# Mutating a nanobody against a Burkholderia four-helix bundle

The target was a ClbS/DfsB family four-helix bundle protein from an unclassified Burkholderia.

Target sequence: MAIPQTRQELLDAIRTTYEKLAADLAGVPPERAREATLEGHARGTRMSAADLVAYLIGWNQLVLKWCDASAHGRPVDFPDTGYKWNELGRLAQKFYADHAHDDYPGLLHRFADVHARIVSLVERETDESLYGARWYEKYTLGRMIQFNTSSPYANARARLRKWKKAHGIT

Starting nanobody sequence: QVQLVESGGGLVQAGGSLRLSCVVSGSIDGLVIMGWYRQAPGKQRELVAAINDFGSTKYVDSVKGRFTISKDNAKKTVYLQMNSLKPEDTADYFCNLSFLRDLPNSVWGQGTQVTVSS

The site combined helices and loops. The binder's CDR1 lay against target Tyr139, Arg143 and Phe147, and CDR2 met an aromatic patch around Trp85 and Tyr136. CDR3 reached target Trp59, Leu88, Arg159 and the loop from Glu39 to Arg43. All structures and effects described here were computed, not measured.

## Step 1: Asp53→Leu, Phe54→Tyr and Asn96→Trp

In CDR2, Asp53 hydrogen-bonded to target Tyr139, and Phe54 nestled among target Trp85, Tyr136, Glu137, Tyr139 and Met144. Asn96 in CDR3 had no stable partner. The prediction was that the three mutations together weakened binding. No reliable pose emerged, so contacts could not show which was responsible.

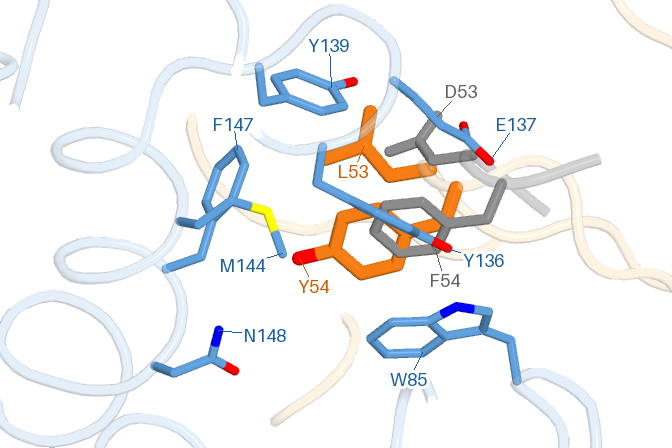
Phe54→Tyr and Asp53→Leu, with old side chains gray, new ones orange, and target residues, including Trp85, Tyr139 and Met144, blue. In every panel, a dashed line is a polar contact in that particular model; the text goes by what most predictions agree on, which may be fewer bonds.

## Step 2: Leu103→Glu

Leu103 in CDR3 used its backbone to hydrogen-bond with target His41 and Arg43. Incorporating glutamate boosted predicted affinity, and it was carried forward. Glu103 kept both bonds, packed against target Ala42 and Arg43, and added a hydrogen bond to the Arg43 backbone. An acid probably suited this polar, arginine-bearing loop better than leucine did.

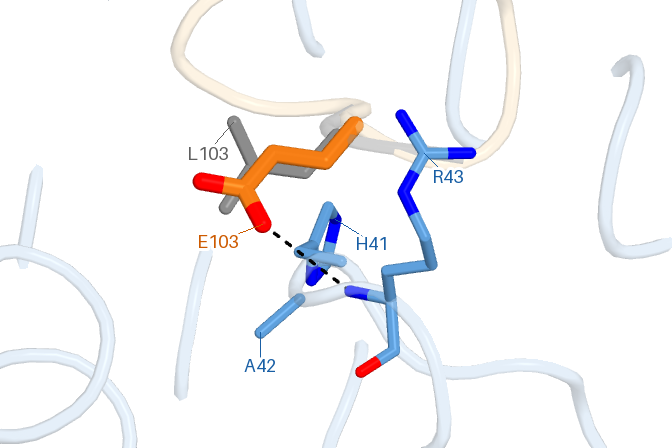
Leu103→Glu beside target His41, Ala42 and Arg43.

## Step 3: Ser56→Gly

Ser56 in CDR2 rested against target Asn86. When glycine was introduced, modelled binding held about steady, and the running best kept serine. Gly56 only grazed target Trp85 and Asn86, but new contacts elsewhere, including binder Lys58 against Asn86, may have compensated.

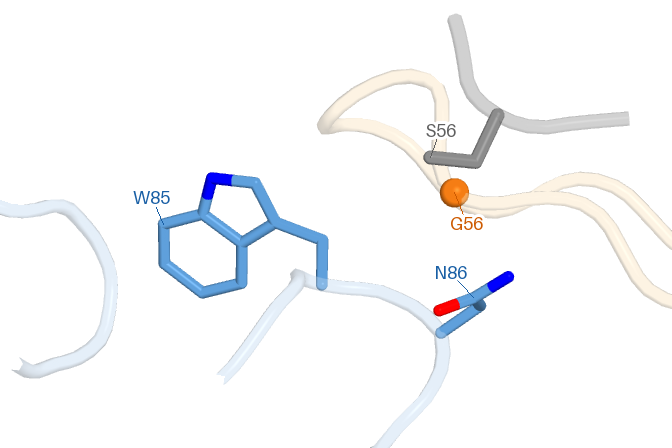
Ser56→Gly beside target Trp85 and Asn86.

## Step 4: Gly30→Asp

Gly30 in CDR1 lightly brushed target Arg143 and Phe147. The aspartate variant showed improved computed binding and became the running best. Asp30 added only a glancing contact with target Ser151, while binder Asp29 traded its salt bridge with Arg143 for a backbone hydrogen bond. Extra negative charge near that arginine may have helped, though the contacts offered no clear explanation.

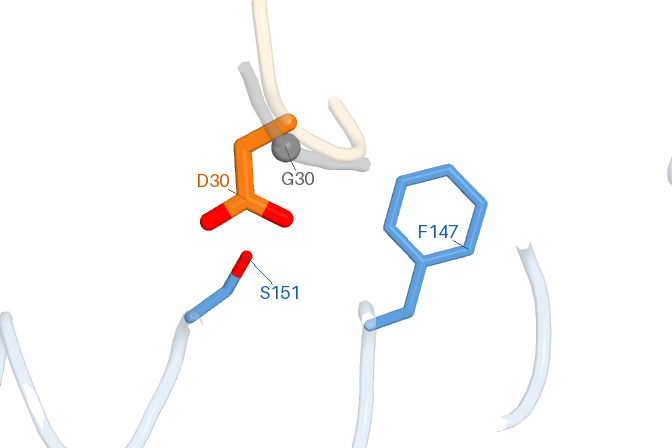
Gly30→Asp near target Phe147 and Ser151.

## Step 5: Asn52→Asp and Ser98→Asn

Asn52 in CDR2 hydrogen-bonded to the backbone of target Trp85, and Ser98 in CDR3 skimmed target Arg43. The pair was predicted to be strongly affinity-lowering and was dropped. Asn98 still skimmed the arginine, but Asp52 lost its bond, and binder Phe54 came away from target Met144. Aspartate lacks asparagine's hydrogen-bond donor, a plausible cause, although neither mutation was tested alone.

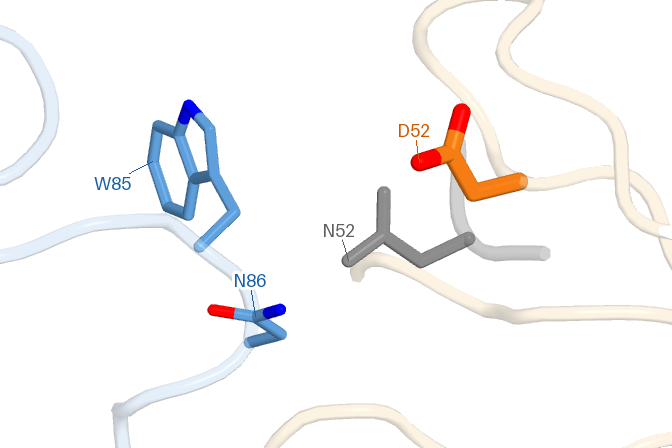
Asn52→Asp near target Trp85 and Asn86.

## Step 6: Val32→Tyr and Pro104→Ser

Val32 in CDR1 made no lasting contact, while Pro104 in CDR3 lay against target Glu39 and Arg43. The mutations yielded a binder expected to grip less firmly than the running best, so neither was kept. Tyr32 hydrogen-bonded to target Lys138, but Ser104 disengaged and binder Phe54 lost its packing with target Tyr139. The bulky tyrosine may have disturbed the neighbouring loop.

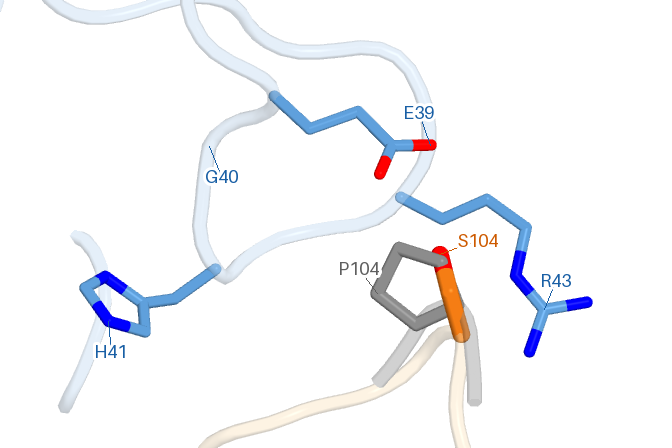
Pro104→Ser with target Glu39, Gly40, His41 and Arg43.

## Step 7: Asn105→Leu

Asn105 in CDR3 had no consistent contact with the target. The calculation suggested that leucine weakened binding, and the running best stood. Leu105 found no partner either, so the contacts left the loss unexplained.

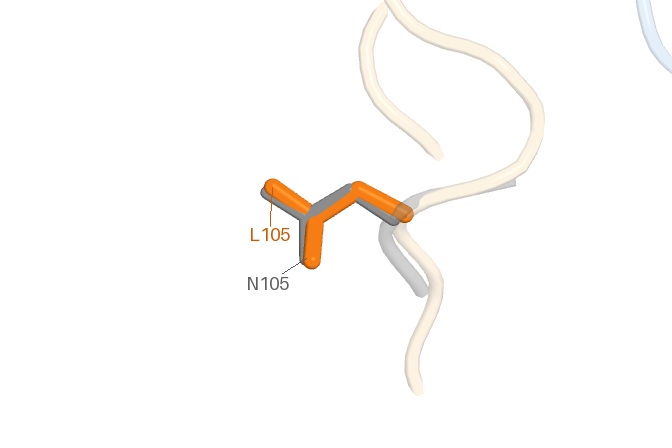
Asn105→Leu, with no target residue near enough to draw.

## Step 8: Asp30→Glu, Arg101→Gln and Pro104→Ser

Arg101 in CDR3 leaned on target Trp59 and hydrogen-bonded with Phe147, Asn148 and Arg159. Binder Asp30 grazed target Arg143, Phe147 and Ser151, and binder Pro104 met target Glu39 and Arg43. Incorporating all three mutations sharply reduced predicted affinity, and they were discarded.

Gln101 kept target Trp59 and Asn148 and gained Tyr55, but lost the other two bonds. Glu30 made only faint contacts. Ser104 bonded to the backbone of target Gly40, while binder Glu103 lost part of its hold on that loop. The cost could not be assigned to one mutation.

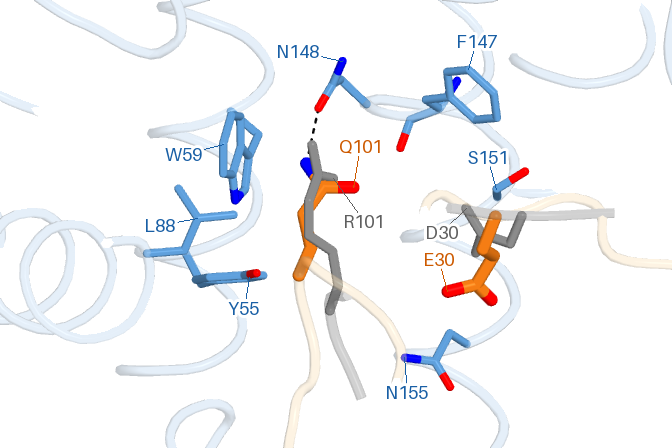
Arg101→Gln and Asp30→Glu among target residues including Tyr55, Trp59, Phe147 and Asn148.

## Step 9: Ser98→Gln and Arg101→Glu

Binder Ser98 just reached target Arg43, and binder Arg101 engaged target Trp59, Phe147, Asn148 and Arg159. This variant showed greatly reduced computed binding and was set aside. It could not be placed confidently on the target. An acid among aromatic rings might be costly to desolvate, but Gln98 could also have contributed.

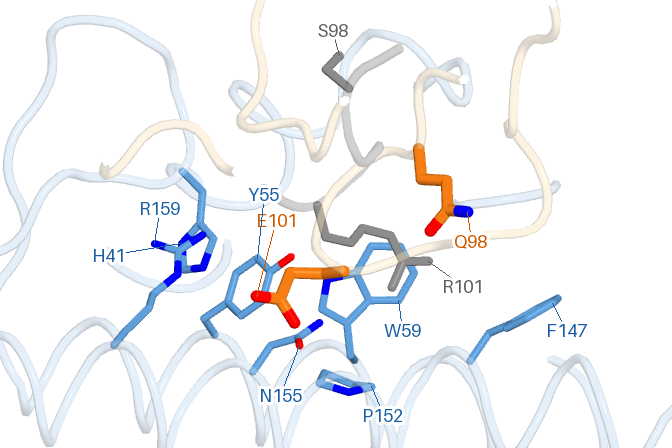
Arg101→Glu and Ser98→Gln with target residues including His41, Trp59, Phe147 and Arg159.

## Step 10: Pro104→Ser

Binder Pro104, seated against target Glu39 and Arg43, was now mutated alone. With serine in the running best, predicted binding stayed about level, and proline was retained. A hydrogen bond from Ser104 to Glu39 apparently offset the lost packing. That pointed to the accompanying mutations, or the combinations, as the trouble in steps 6 and 8.

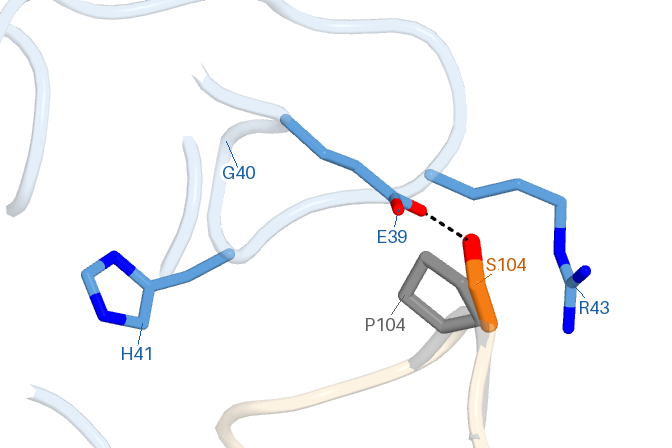
Pro104→Ser beside target Glu39, Gly40, His41 and Arg43.

## Step 11: Arg101→Gln and Asn105→Leu

Binder Arg101 still contacted target Trp59, Phe147, Asn148 and Arg159, while binder Asn105 had no steady partner. The pair was modelled as affinity-enhancing, and both mutations were carried forward.

Gln101 packed against target Tyr55 and Trp59, hydrogen-bonded to Asn148, and used its backbone to bond with Tyr55. Leu105 now rested on target Asn155. In CDR1, Asp30 gained a hydrogen bond to that same asparagine, and Asp29 recovered its salt bridge with target Arg143. Leu105 had hurt alone and Gln101 had belonged to a losing trio, so context evidently mattered. Perhaps the shorter, neutral glutamine let CDR3 settle where leucine could reach the helix.

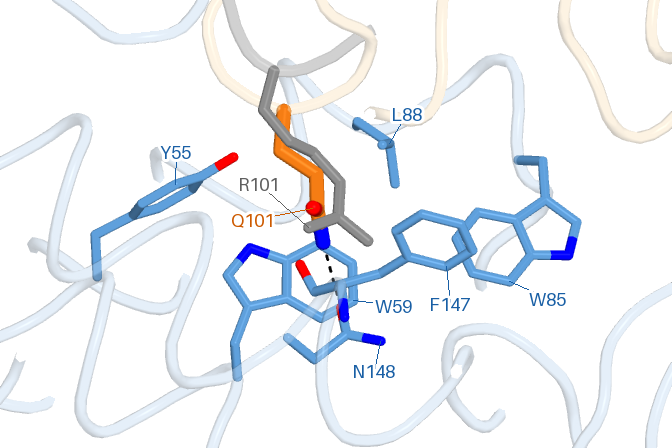
Arg101→Gln among target residues including Tyr55, Trp59 and Asn148.

## Step 12: Ser98→Ala

Binder Ser98 made only marginal contact with target Arg43. Alanine yielded a binder predicted to grip about as firmly as the running best, and serine stayed. Ala98 brushed the same arginine, suggesting that the hydroxyl mattered little. Binder Lys58 let go of target Asn86 without evident cost.

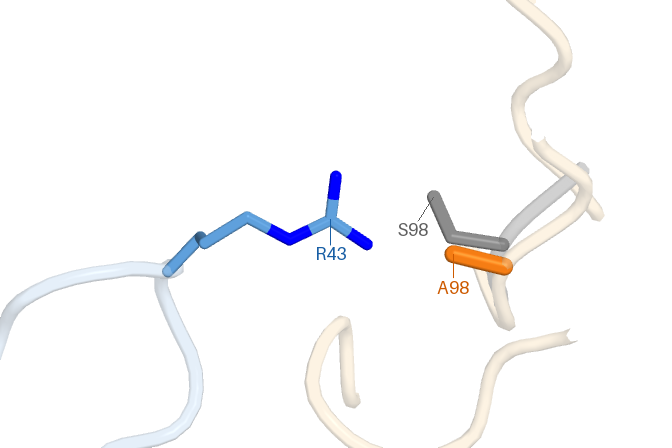
Ser98→Ala near target Arg43.

## Step 13: Asp30→Gly

Binder Asp30 by now hydrogen-bonded to target Asn155. The prediction was that restoring glycine greatly weakened binding, so aspartate remained. Gly30 merely grazed target Phe147, the pose shifted, and binder Asp29, Asn52 and Phe54 each lost a contact. Aspartate probably helped position the binder, through its hydrogen bond or a less flexible backbone, consistent with step 4.

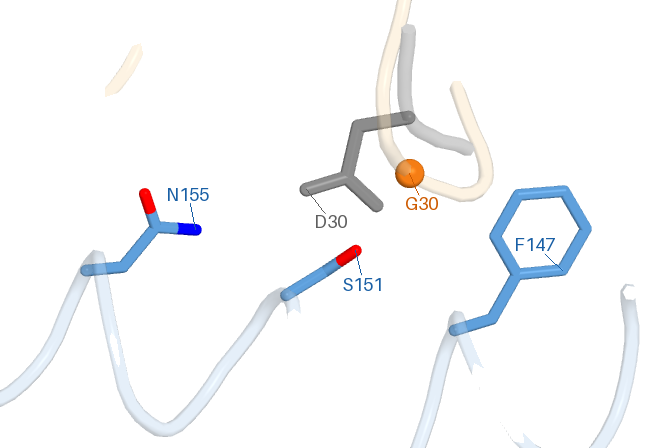
Asp30→Gly near target Phe147, Ser151 and Asn155.

## Step 14: Leu100→Phe

Leu100 in CDR3 sat against target Trp85 and Leu88. Incorporating phenylalanine cut modelled affinity severely, and leucine was kept. The ring touched the same residues, but binder Asp29 lost its salt bridge and Glu103 came off target Ala42. The larger side chain may have wedged the surfaces apart.

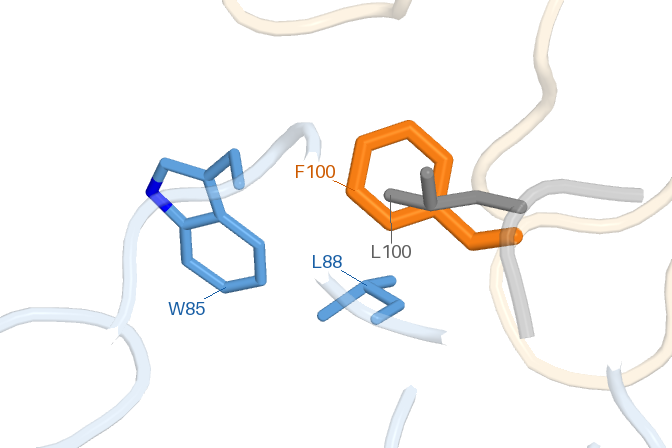
Leu100→Phe beside target Trp85 and Leu88.

## Step 15: Leu31→Asn

Leu31 in CDR1 packed against target Tyr139 and Phe147. When asparagine was introduced, computed binding declined steeply, leaving the running best unchanged. Asn31 kept only Phe147, and binder Asp30 lost its bond to target Asn155. A polar amide was presumably a poor match for these aromatic rings.

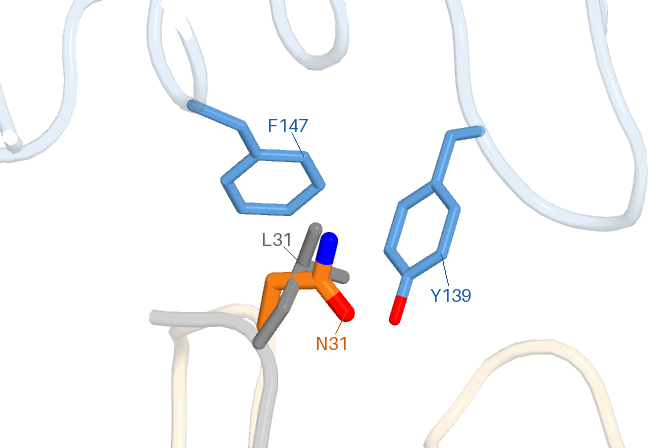
Leu31→Asn beside target Tyr139 and Phe147.

## Step 16: Ile28→Val, Gly55→Asp and Phe99→Leu

Ile28 in CDR1 and Gly55 in CDR2 had no persistent contacts, while Phe99 in CDR3 lay on target Asn155. The triple variant showed improved predicted binding and became the running best. Val28 and Asp55 still lacked partners, and Leu99 only brushed Asn155. The contacts did not explain the gain, and no single mutation could be credited.

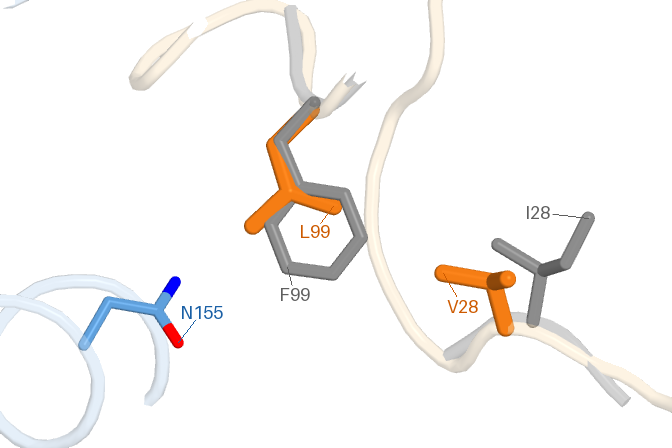
Phe99→Leu and Ile28→Val, shown with target Asn155.

## The final design

The design from step 16 was the best overall, with predicted binding far better than at the start. It carried Ile28→Val, Gly30→Asp, Gly55→Asp, Phe99→Leu, Arg101→Gln, Leu103→Glu and Asn105→Leu, and its interface was modelled with confidence.

Final sequence: QVQLVESGGGLVQAGGSLRLSCVVSGSVDDLVIMGWYRQAPGKQRELVAAINDFDSTKYVDSVKGRFTISKDNAKKTVYLQMNSLKPEDTADYFCNLSLLQDEPLSVWGQGTQVTVSS

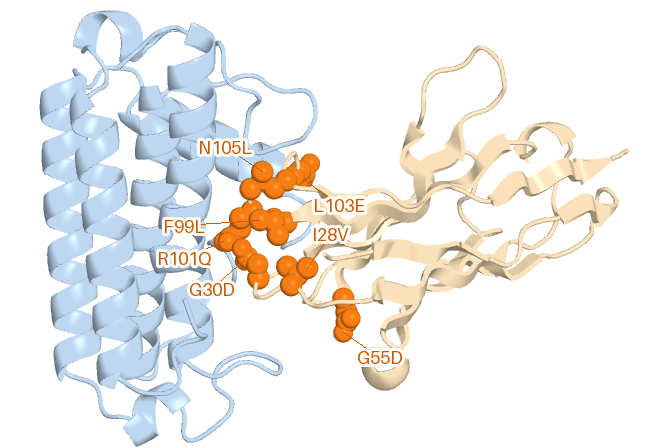
The final complex, with the target pale blue, the binder pale orange, and side chains that differ from the start as orange spheres.

## What this target wants from a binder

The predictions favored hydrophobic side chains on the target's aromatic surfaces: binder Leu31 against Tyr139 and Phe147, and binder Leu100 against Trp85 and Leu88. Every running best also kept Phe54 in its aromatic patch, though that residue was never mutated alone.

Around these, the predictions favored acids, with binder Asp30 at target Asn155 and binder Glu103 along the target's His41–Arg43 loop. Binder Asp29 and Asp102, never varied, formed salt bridges with target Arg143 and Arg159, respectively. Binder Gln101, against target Tyr55 and Trp59, was favored together with Leu105.

The binder tolerated Gly56, Ala98 or Ser104 individually. The predictions argued against glycine at 30, asparagine at 31, phenylalanine at 100 and leucine at 105 on its own. Acids at 52 and 101 also looked risky, although both were seen only alongside other mutations.